User: How does a nanobody grip a helical surface where acidic and basic side chains sit among leucines? It has to cover the greasy patches without stranding the charges. The target is a periplasmic heavy metal sensor from Thiomicrospira.

Target: MMTWQQIKAIPVVTALSLGLAATSVSTQVLAERNFVLATPVVVLMPHVMPNADLLELTPEQRQEARLIANQMNHEREDNEILTRSLRREMWELLSSSQAPDPDELQKLVKLISETEQARVAMSVECATRLRAVLNADQWDLLVELASDLQ

Starting nanobody: QVQLVESGGGPVEAGGSLRLSCAASGRTFRAVQQAWFRQAPGKEREFLSVLNWIPGTTSIADSVKGRFTMSRDPAKITVYLQMNGLKPEDTAVYYCAATGRSDSELAYDEDEYDDWGQGTQVTVSS

The two are predicted to dock like this:
Amino acid sequence: MMTWQQIKAIPVVTALSLGLAATSVSTQVLAERNFVLATPVVVLMPHVMPNADLLELTPEQRQEARLIANQMNHEREDNEILTRSLRREMWELLSSSQAPDPDELQKLVKLISETEQARVAMSVECATRLRAVLNADQWDLLVELASDLQ
Amino acid sequence: QVQLVESGGGPVEAGGSLRLSCAASGRTFRAVQQAWFRQAPGKEREFLSVLNWIPGTTSIADSVKGRFTMSRDPAKITVYLQMNGLKPEDTAVYYCAATGRSDSELAYDEDEYDDWGQGTQVTVSS
Repeated sequence: MMTWQQIKAIPVVTALSLGLAATSVSTQVLAERNFVLATPVVVLMPHVMPNADLLELTPEQRQEARLIANQMNHEREDNEILTRSLRREMWELLSSSQAPDPDELQKLVKLISETEQARVAMSVECATRLRAVLNADQWDLLVELASDLQ
Repeated sequence: QVQLVESGGGPVEAGGSLRLSCAASGRTFRAVQQAWFRQAPGKEREFLSVLNWIPGTTSIADSVKGRFTMSRDPAKITVYLQMNGLKPEDTAVYYCAATGRSDSELAYDEDEYDDWGQGTQVTVSS
């Protein structure tokens, strides 16, 4: 009957259930998409609006941050669609019963690499534009908030 | 071996607007850059605009800058030409073209384009 003493550790199981629920909630809190976006190189923007009061953002700063986020989200979504399309074309070339043309393979390799470069560049652009909107104290606090929560 | 289908042309009154569409299908890695050209009767083909899909860079000819804009829809592999403030001198057949050129340099010359649509007529009346 040692199993009943393991059952009395239910508070630990409850903590594990909260951990699993937190994992599920974290996934479900993310905006739904037709596809999963690649993770940005720098993750600062998601911490702006939830902390707008703590950061003491002006109404103008809030509006600019929302405009930046909306545009960068659209650009990331567009790049992800292109990336997936190019990867499907690579699959079609490589899985064909005919040996693929080496020049077409090289073109696809280059294009897929360019979409990865664009993805990184979008993260840099987002951070750069956000830095231009915030003052130095707001920026430093944002970075601290993002570092604690990453 | 990319196929390009233009649509959205037709008659319009001077000062009006049209949006042209060009959908790409087939081996779409050959349509890395897509462009709009036009040819008025008795004239040479004229460059209007180009879009590089990666990273989404566009360029518009000076003659139509401020009136024409280019946009895209990656899900449909489609580029658009929004034409505002149309004038009778904009009357032409509008062509979509594509090239697989993958460098960062935009392709402005028609001889750089390997694939062409059949064109769509735009007619601007006074």

Model: It needs nonpolar contact with polar partners close by. All structures and binding changes here come from prediction, not from the lab. Numbering runs sequentially along each chain, without an antibody scheme.

At the start, the binder's CDR1 lies against target E89, E104, L108 and L111, and its CDR2 against target L82, E114 and T115. Framework R72 pairs with target D78. Each variant builds on the parent, the best design so far.

User: Take R to N at position 27 and F to L at 29, both in CDR1. Would that variant be predicted to beat the parent?

Model: Probably not; they come out even. N27 loses arginine's salt bridge to target E104, while L29 still rests on target E104 and L108. The pose shifts, and backbone hydrogen bonds to target E89 give way to bonds with K107, which may compensate. The parent stays.

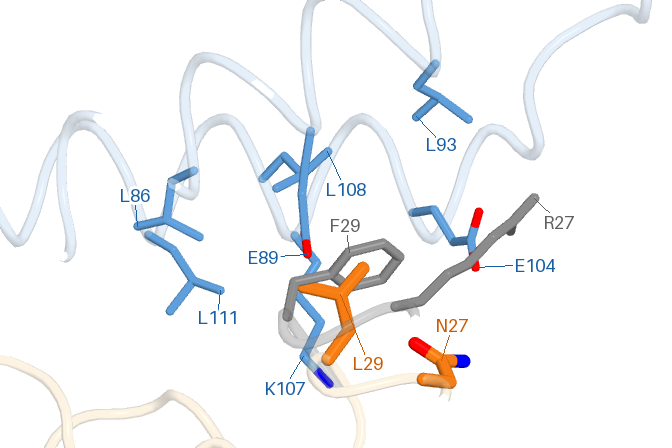
R to N at 27 and F to L at 29 near target E89, E104 and L108, with old side chains gray, new ones orange and target residues blue. Only one of the repeated predictions is pictured each time, with dashes for its possible hydrogen bonds; the text goes by what most predictions agree on, which may be fewer bonds.

User: F to Y at position 29 alone: keep or toss?

Model: Either; predicted binding is about the same, so the parent stands. Tyrosine preserves phenylalanine's contacts and adds a hydrogen bond to target E104. That bond may only repay the cost of taking both partners out of water.

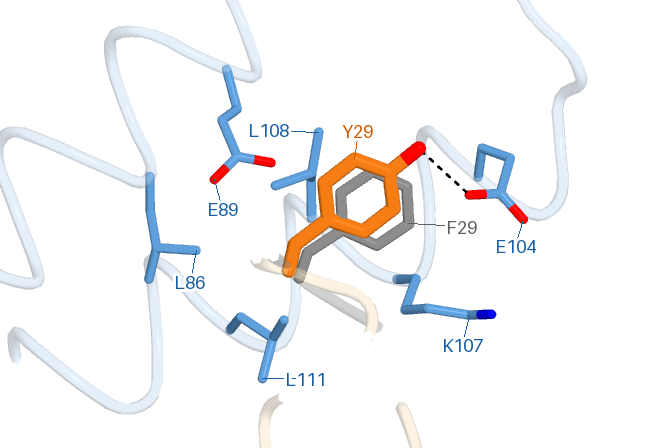
F to Y at 29 near target E89, E104 and L108.

User: True or false: R to N at 27 with F to H at 29 would outperform the parent.

Model: False, it is predicted to underperform, with no reliable pose. N27 is tolerated alongside L29, which points to histidine. Its small polar ring is probably a poor cover for target L108.

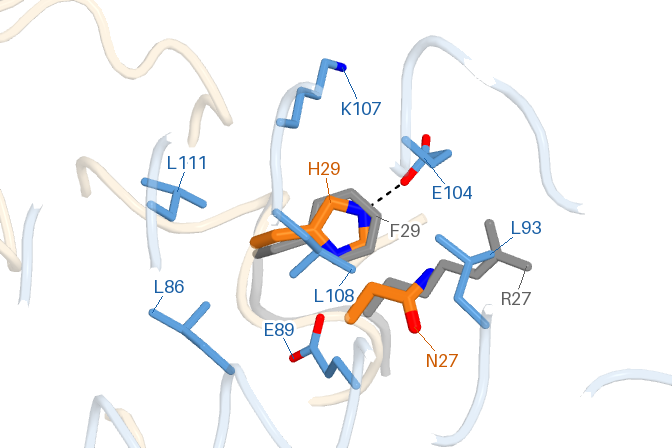
R to N at 27 and F to H at 29 near target E104 and L108.

User: I need a binder at least as good as the parent. Does F to M at 29, R to F at 30 and Q to A at 33 clear that bar?

Model: Yes, the prediction puts it ahead, and it becomes the parent. M29 retains the old contacts and also reaches target K107. F30 gives up a salt bridge to target E104 and only grazes the surface, while position 33 has no steady contact before or after. In the shifted pose, CDR3's G100 and S102 gain hydrogen bonds to target K107 and E114. Flexible methionine may fit better, but the credit belongs to the set.

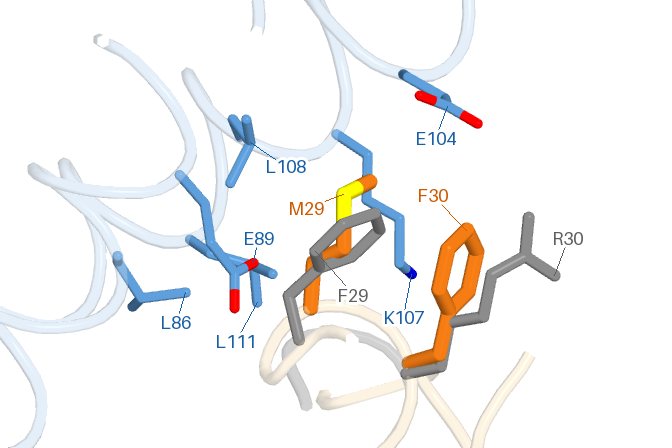
F to M at 29 and R to F at 30 near target E104, K107 and L108, with the old binder laid onto the new pose.

User: Is it true that T to N at position 57, in CDR2, leaves binding unaffected?

Model: Yes, essentially, as modelled. Neither residue holds steady contact with the target. The pose moves and binder S102 loses its bond to target E114, apparently at little cost. The parent is unchanged.

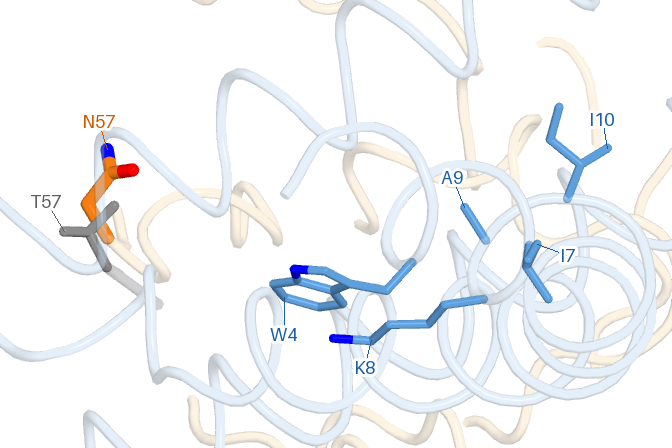
T to N at 57, with target W4, I7 and K8.

User: Would T to R at position 57 beat the parent?

Model: Most likely, yes; it is predicted to bind better and is carried forward. Arginine makes no steady contact either, though the pose shifts and binder T28 settles against target S85. Positive charge might suit this acidic site, but the contacts offer no clear explanation.

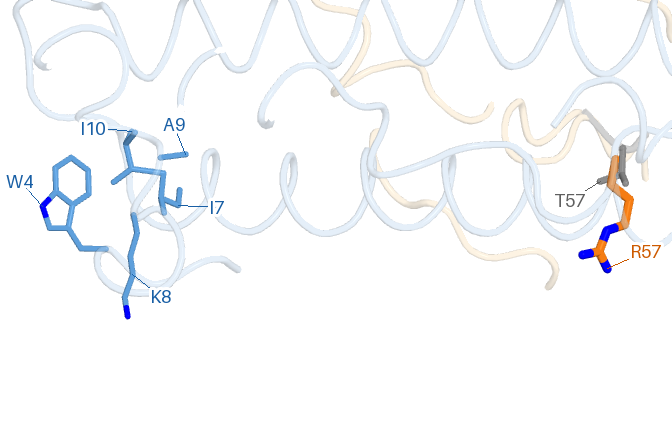
T to R at 57, with target W4, I7 and K8.

User: M to F at 29, F to R at 30 and A to S at 107 in CDR3: keep or toss?

Model: Toss; predicted binding worsens sharply, and no dependable pose emerges. The reversions remove M29 from target E104, K107 and L108, and F30 from E104, while binder A107 has no steady contact to lose. The original pair works in the starting design, so its fit may depend on the surrounding residues, or the serine may be responsible.

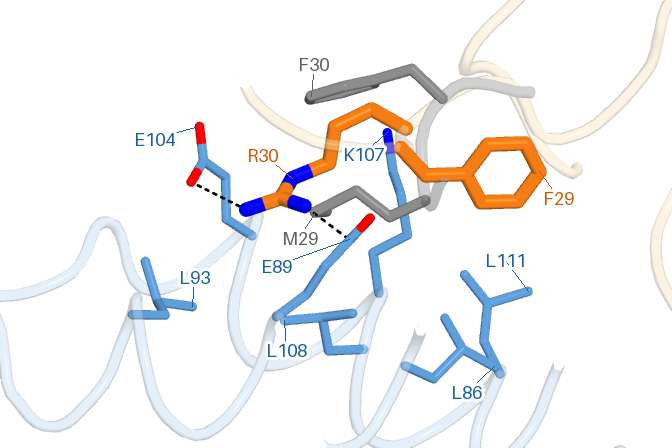
M to F at 29 and F to R at 30 near target E104, K107 and L108.

User: True or false: G to N at 26, T to P at 28 and G to R at 100 would outperform the parent.

Model: False; the prediction is weaker. Binder T28 hydrogen-bonds to target S85 and E89 and lies against L86. Proline, lacking both the hydroxyl and the backbone NH, loses all of this, a plausible cause. Position 26 stays out of contact, and R100 makes a backbone bond to target K107, but the shifted pose also pulls binder V32 off target L111.

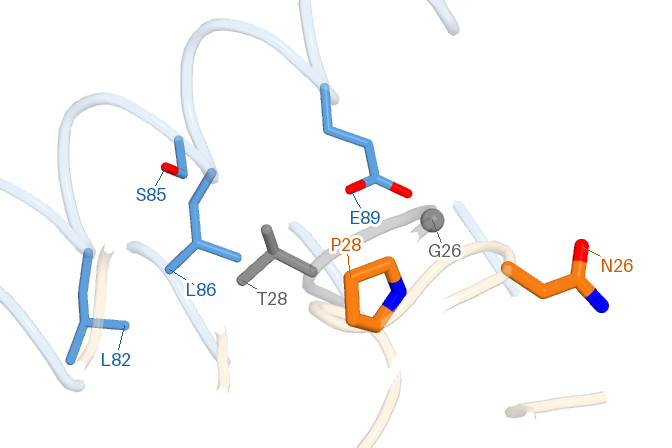
G to N at 26 and T to P at 28 near target S85, L86 and E89.

User: Does G to I at 26, R to M at 27 and I to V at 54 at least match the parent?

Model: No, it is predicted to fall far short, without a credible pose. Methionine cannot replace R27's salt bridge to target E104, and valine has less reach than I54, which spans target L82, E114 and T115. G26 makes no steady contact, though the loop may need its flexibility. Any of these could matter.

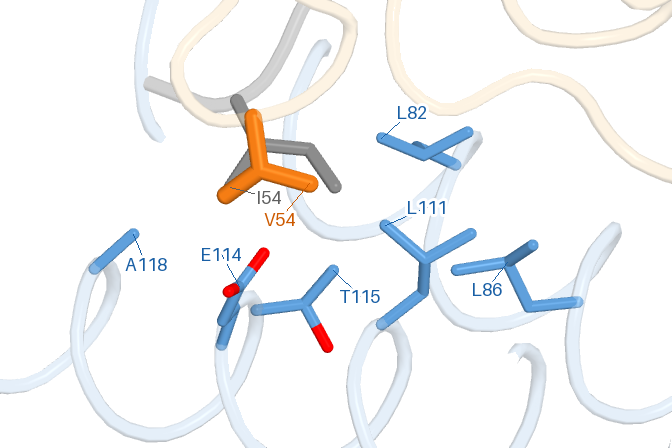
I to V at 54 near target L82, E114 and T115.

User: Would R to S at 27 and G to F at 100 leave binding unaffected?

Model: No, modelled binding drops steeply and the pose becomes uncertain. Serine forfeits the salt bridge to target E104. Binder G100 skims target K107 and L111, where a ring may be hard to fit, although arginine there still allows a pose. The effects can't be separated.

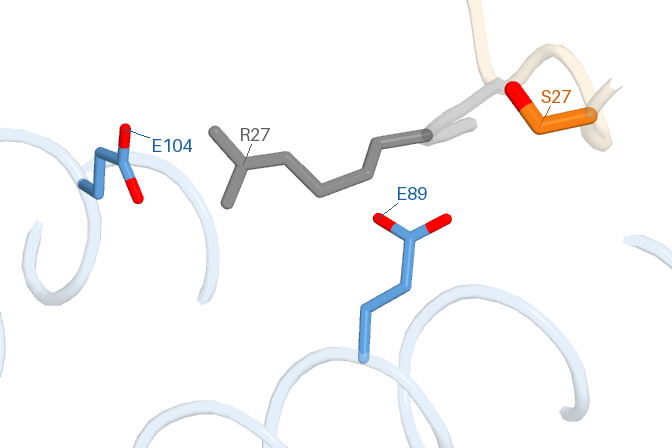
R to S at 27 near target E89 and E104, with the variant laid onto the earlier design's pose.

User: Suppose R to Y at 27, I to F at 54 and S to G at 102. Would that beat the parent?

Model: Probably not; it is predicted to be far weaker, with no settled pose. It removes the charge facing target E104 and the hydroxyl bonded to target E114. It also puts a rigid ring where isoleucine fits against target L82 and T115, which may crowd the site.

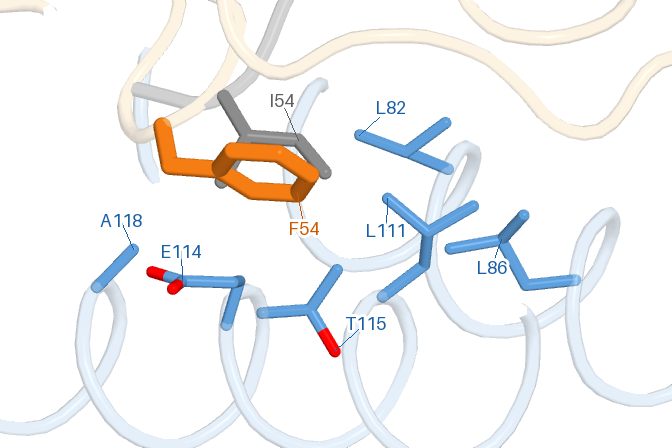
I to F at 54 near target L82, E114 and T115.

User: F to E at 30, V to A at 32 and I to Y at 54: keep or toss?

Model: Toss; expected binding is much worse, and no pose is trustworthy. Binder F30 touches target E104, so glutamate could bring like charges together. Alanine offers less than valine to cover target L111, and tyrosine may be too bulky beside target L82. None is tested alone.

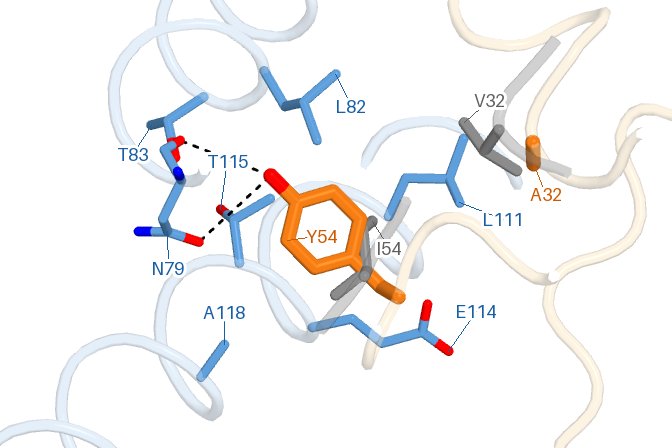
V to A at 32 and I to Y at 54 near target L82, L111 and T115.

User: True or false: P to N at 55 with G to S at 56, in CDR2, would outperform the parent.

Model: True, by a large predicted margin, and this is the new parent. Where glycine has no steady contact, S56 lies against target E75 and hydrogen-bonds to D78. Position 55 only brushes the target, at A118 before and M122 after. As the pose shifts, binder W53 meets target D78, the I54 backbone bonds to target N79, and F30 moves from target E104 to K107. Removing proline may free the loop while serine anchors it.

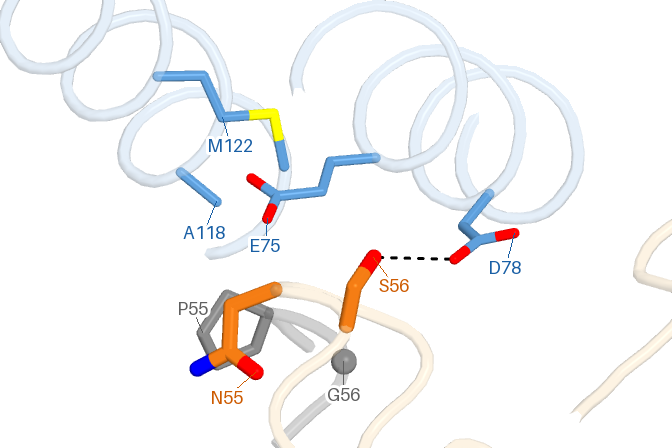
P to N at 55 and G to S at 56 near target E75, D78, A118 and M122.

User: Does S to D at position 56 clear the bar that parent sets?

Model: No, it falls well below in the prediction. Aspartate replaces a hydrogen-bond donor with a negative charge close to target D78, and they probably repel. Binder W53 loses target D78 too, and I54 loses its bond to target N79.

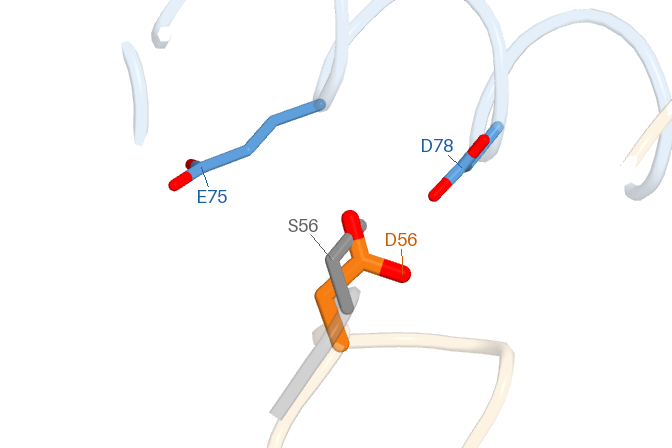
S to D at 56 beside target E75 and D78.

User: Would M to H at 29, I to Q at 54 and G to A at 100 leave binding unaffected?

Model: No, predicted binding plunges, leaving no convincing pose. Polar groups replace the nonpolar side chains covering target L108 and L82, a likely cost. Alanine might also disturb binder G100's backbone bond to target K107, but the shares are unknown.

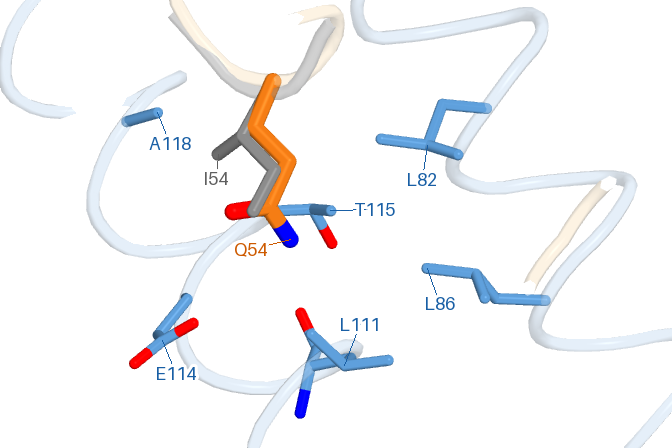
I to Q at 54 near target L82, E114 and T115, with the variant laid onto the earlier design's pose.

User: Would S to F at binder position 104, in CDR3, beat the parent?

Model: Probably not; they are predicted to be even, so the parent stays. Neither side chain engages the target, leaving the ring nothing to cover. Binder I54 slips off target E114 without evident cost.

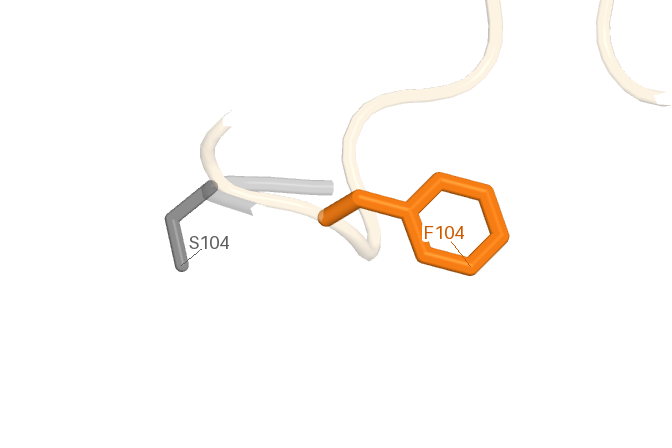
S to F at binder position 104, with no target residue close enough to draw.

User: S to N at position 56: keep or toss?

Model: Toss; computed binding is far worse. Asparagine still touches target E75 and bonds to its backbone, but the bond to target D78 disappears, as do binder W53's contact with D78 and P74's with target E77. Since a neutral residue also falls short here, serine's size and hydroxyl placement seem to matter beyond charge.

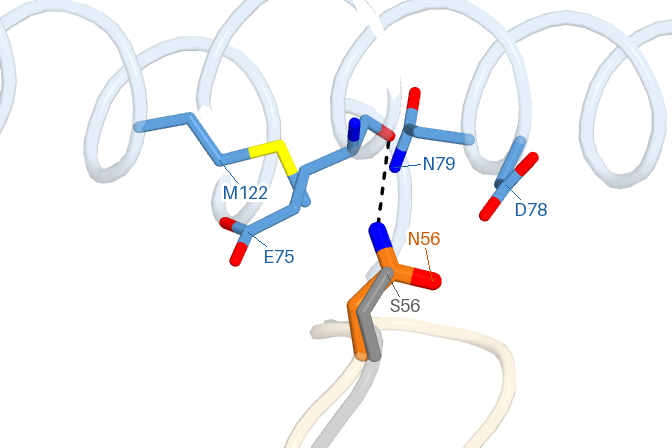
S to N at 56 near target E75, D78 and N79.

User: Which design comes out best overall?

Model: The one carrying M29, F30, A33, N55, S56 and R57. It is predicted to bind far better than the start, with a confidently modelled interface.

Final nanobody: QVQLVESGGGPVEAGGSLRLSCAASGRTMFAVAQAWFRQAPGKEREFLSVLNWINSRTSIADSVKGRFTMSRDPAKITVYLQMNGLKPEDTAVYYCAATGRSDSELAYDEDEYDDWGQGTQVTVSS

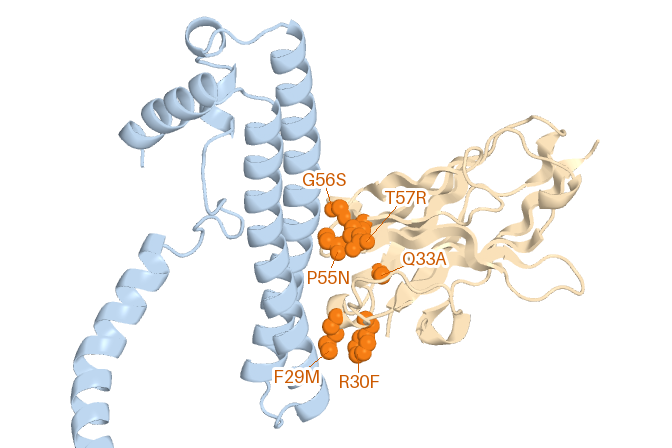
The final complex, with the target pale blue, the binder pale orange and side chains that differ from the start as orange spheres.

User: So what does this target want from a binder?

Model: The predictions favor nonpolar contact bordered by well-placed polar groups. In CDR1, that means T28 bonding to target S85 and E89, a largely nonpolar residue such as M29 on target L108, and F30 and V32 on target K107 and L111. R27 pairs with target E104, though an early variant does without it.

In CDR2, they favor I54 against target L82 and T115, and a small hydroxyl at 56, alongside N55, facing target D78. Binder W53 and framework R72 also meet D78, and P74 rests on target I81. Arginine at 57 helps for unclear reasons. In CDR3, G100 bonds to target K107, and S102 to K110 and E114.

The clearest things to avoid are aspartate or asparagine at 56 and histidine at 29. Proline at 28, replacements for I54 and bulk at 100 also look unfavorable, but that evidence comes only from combined substitutions.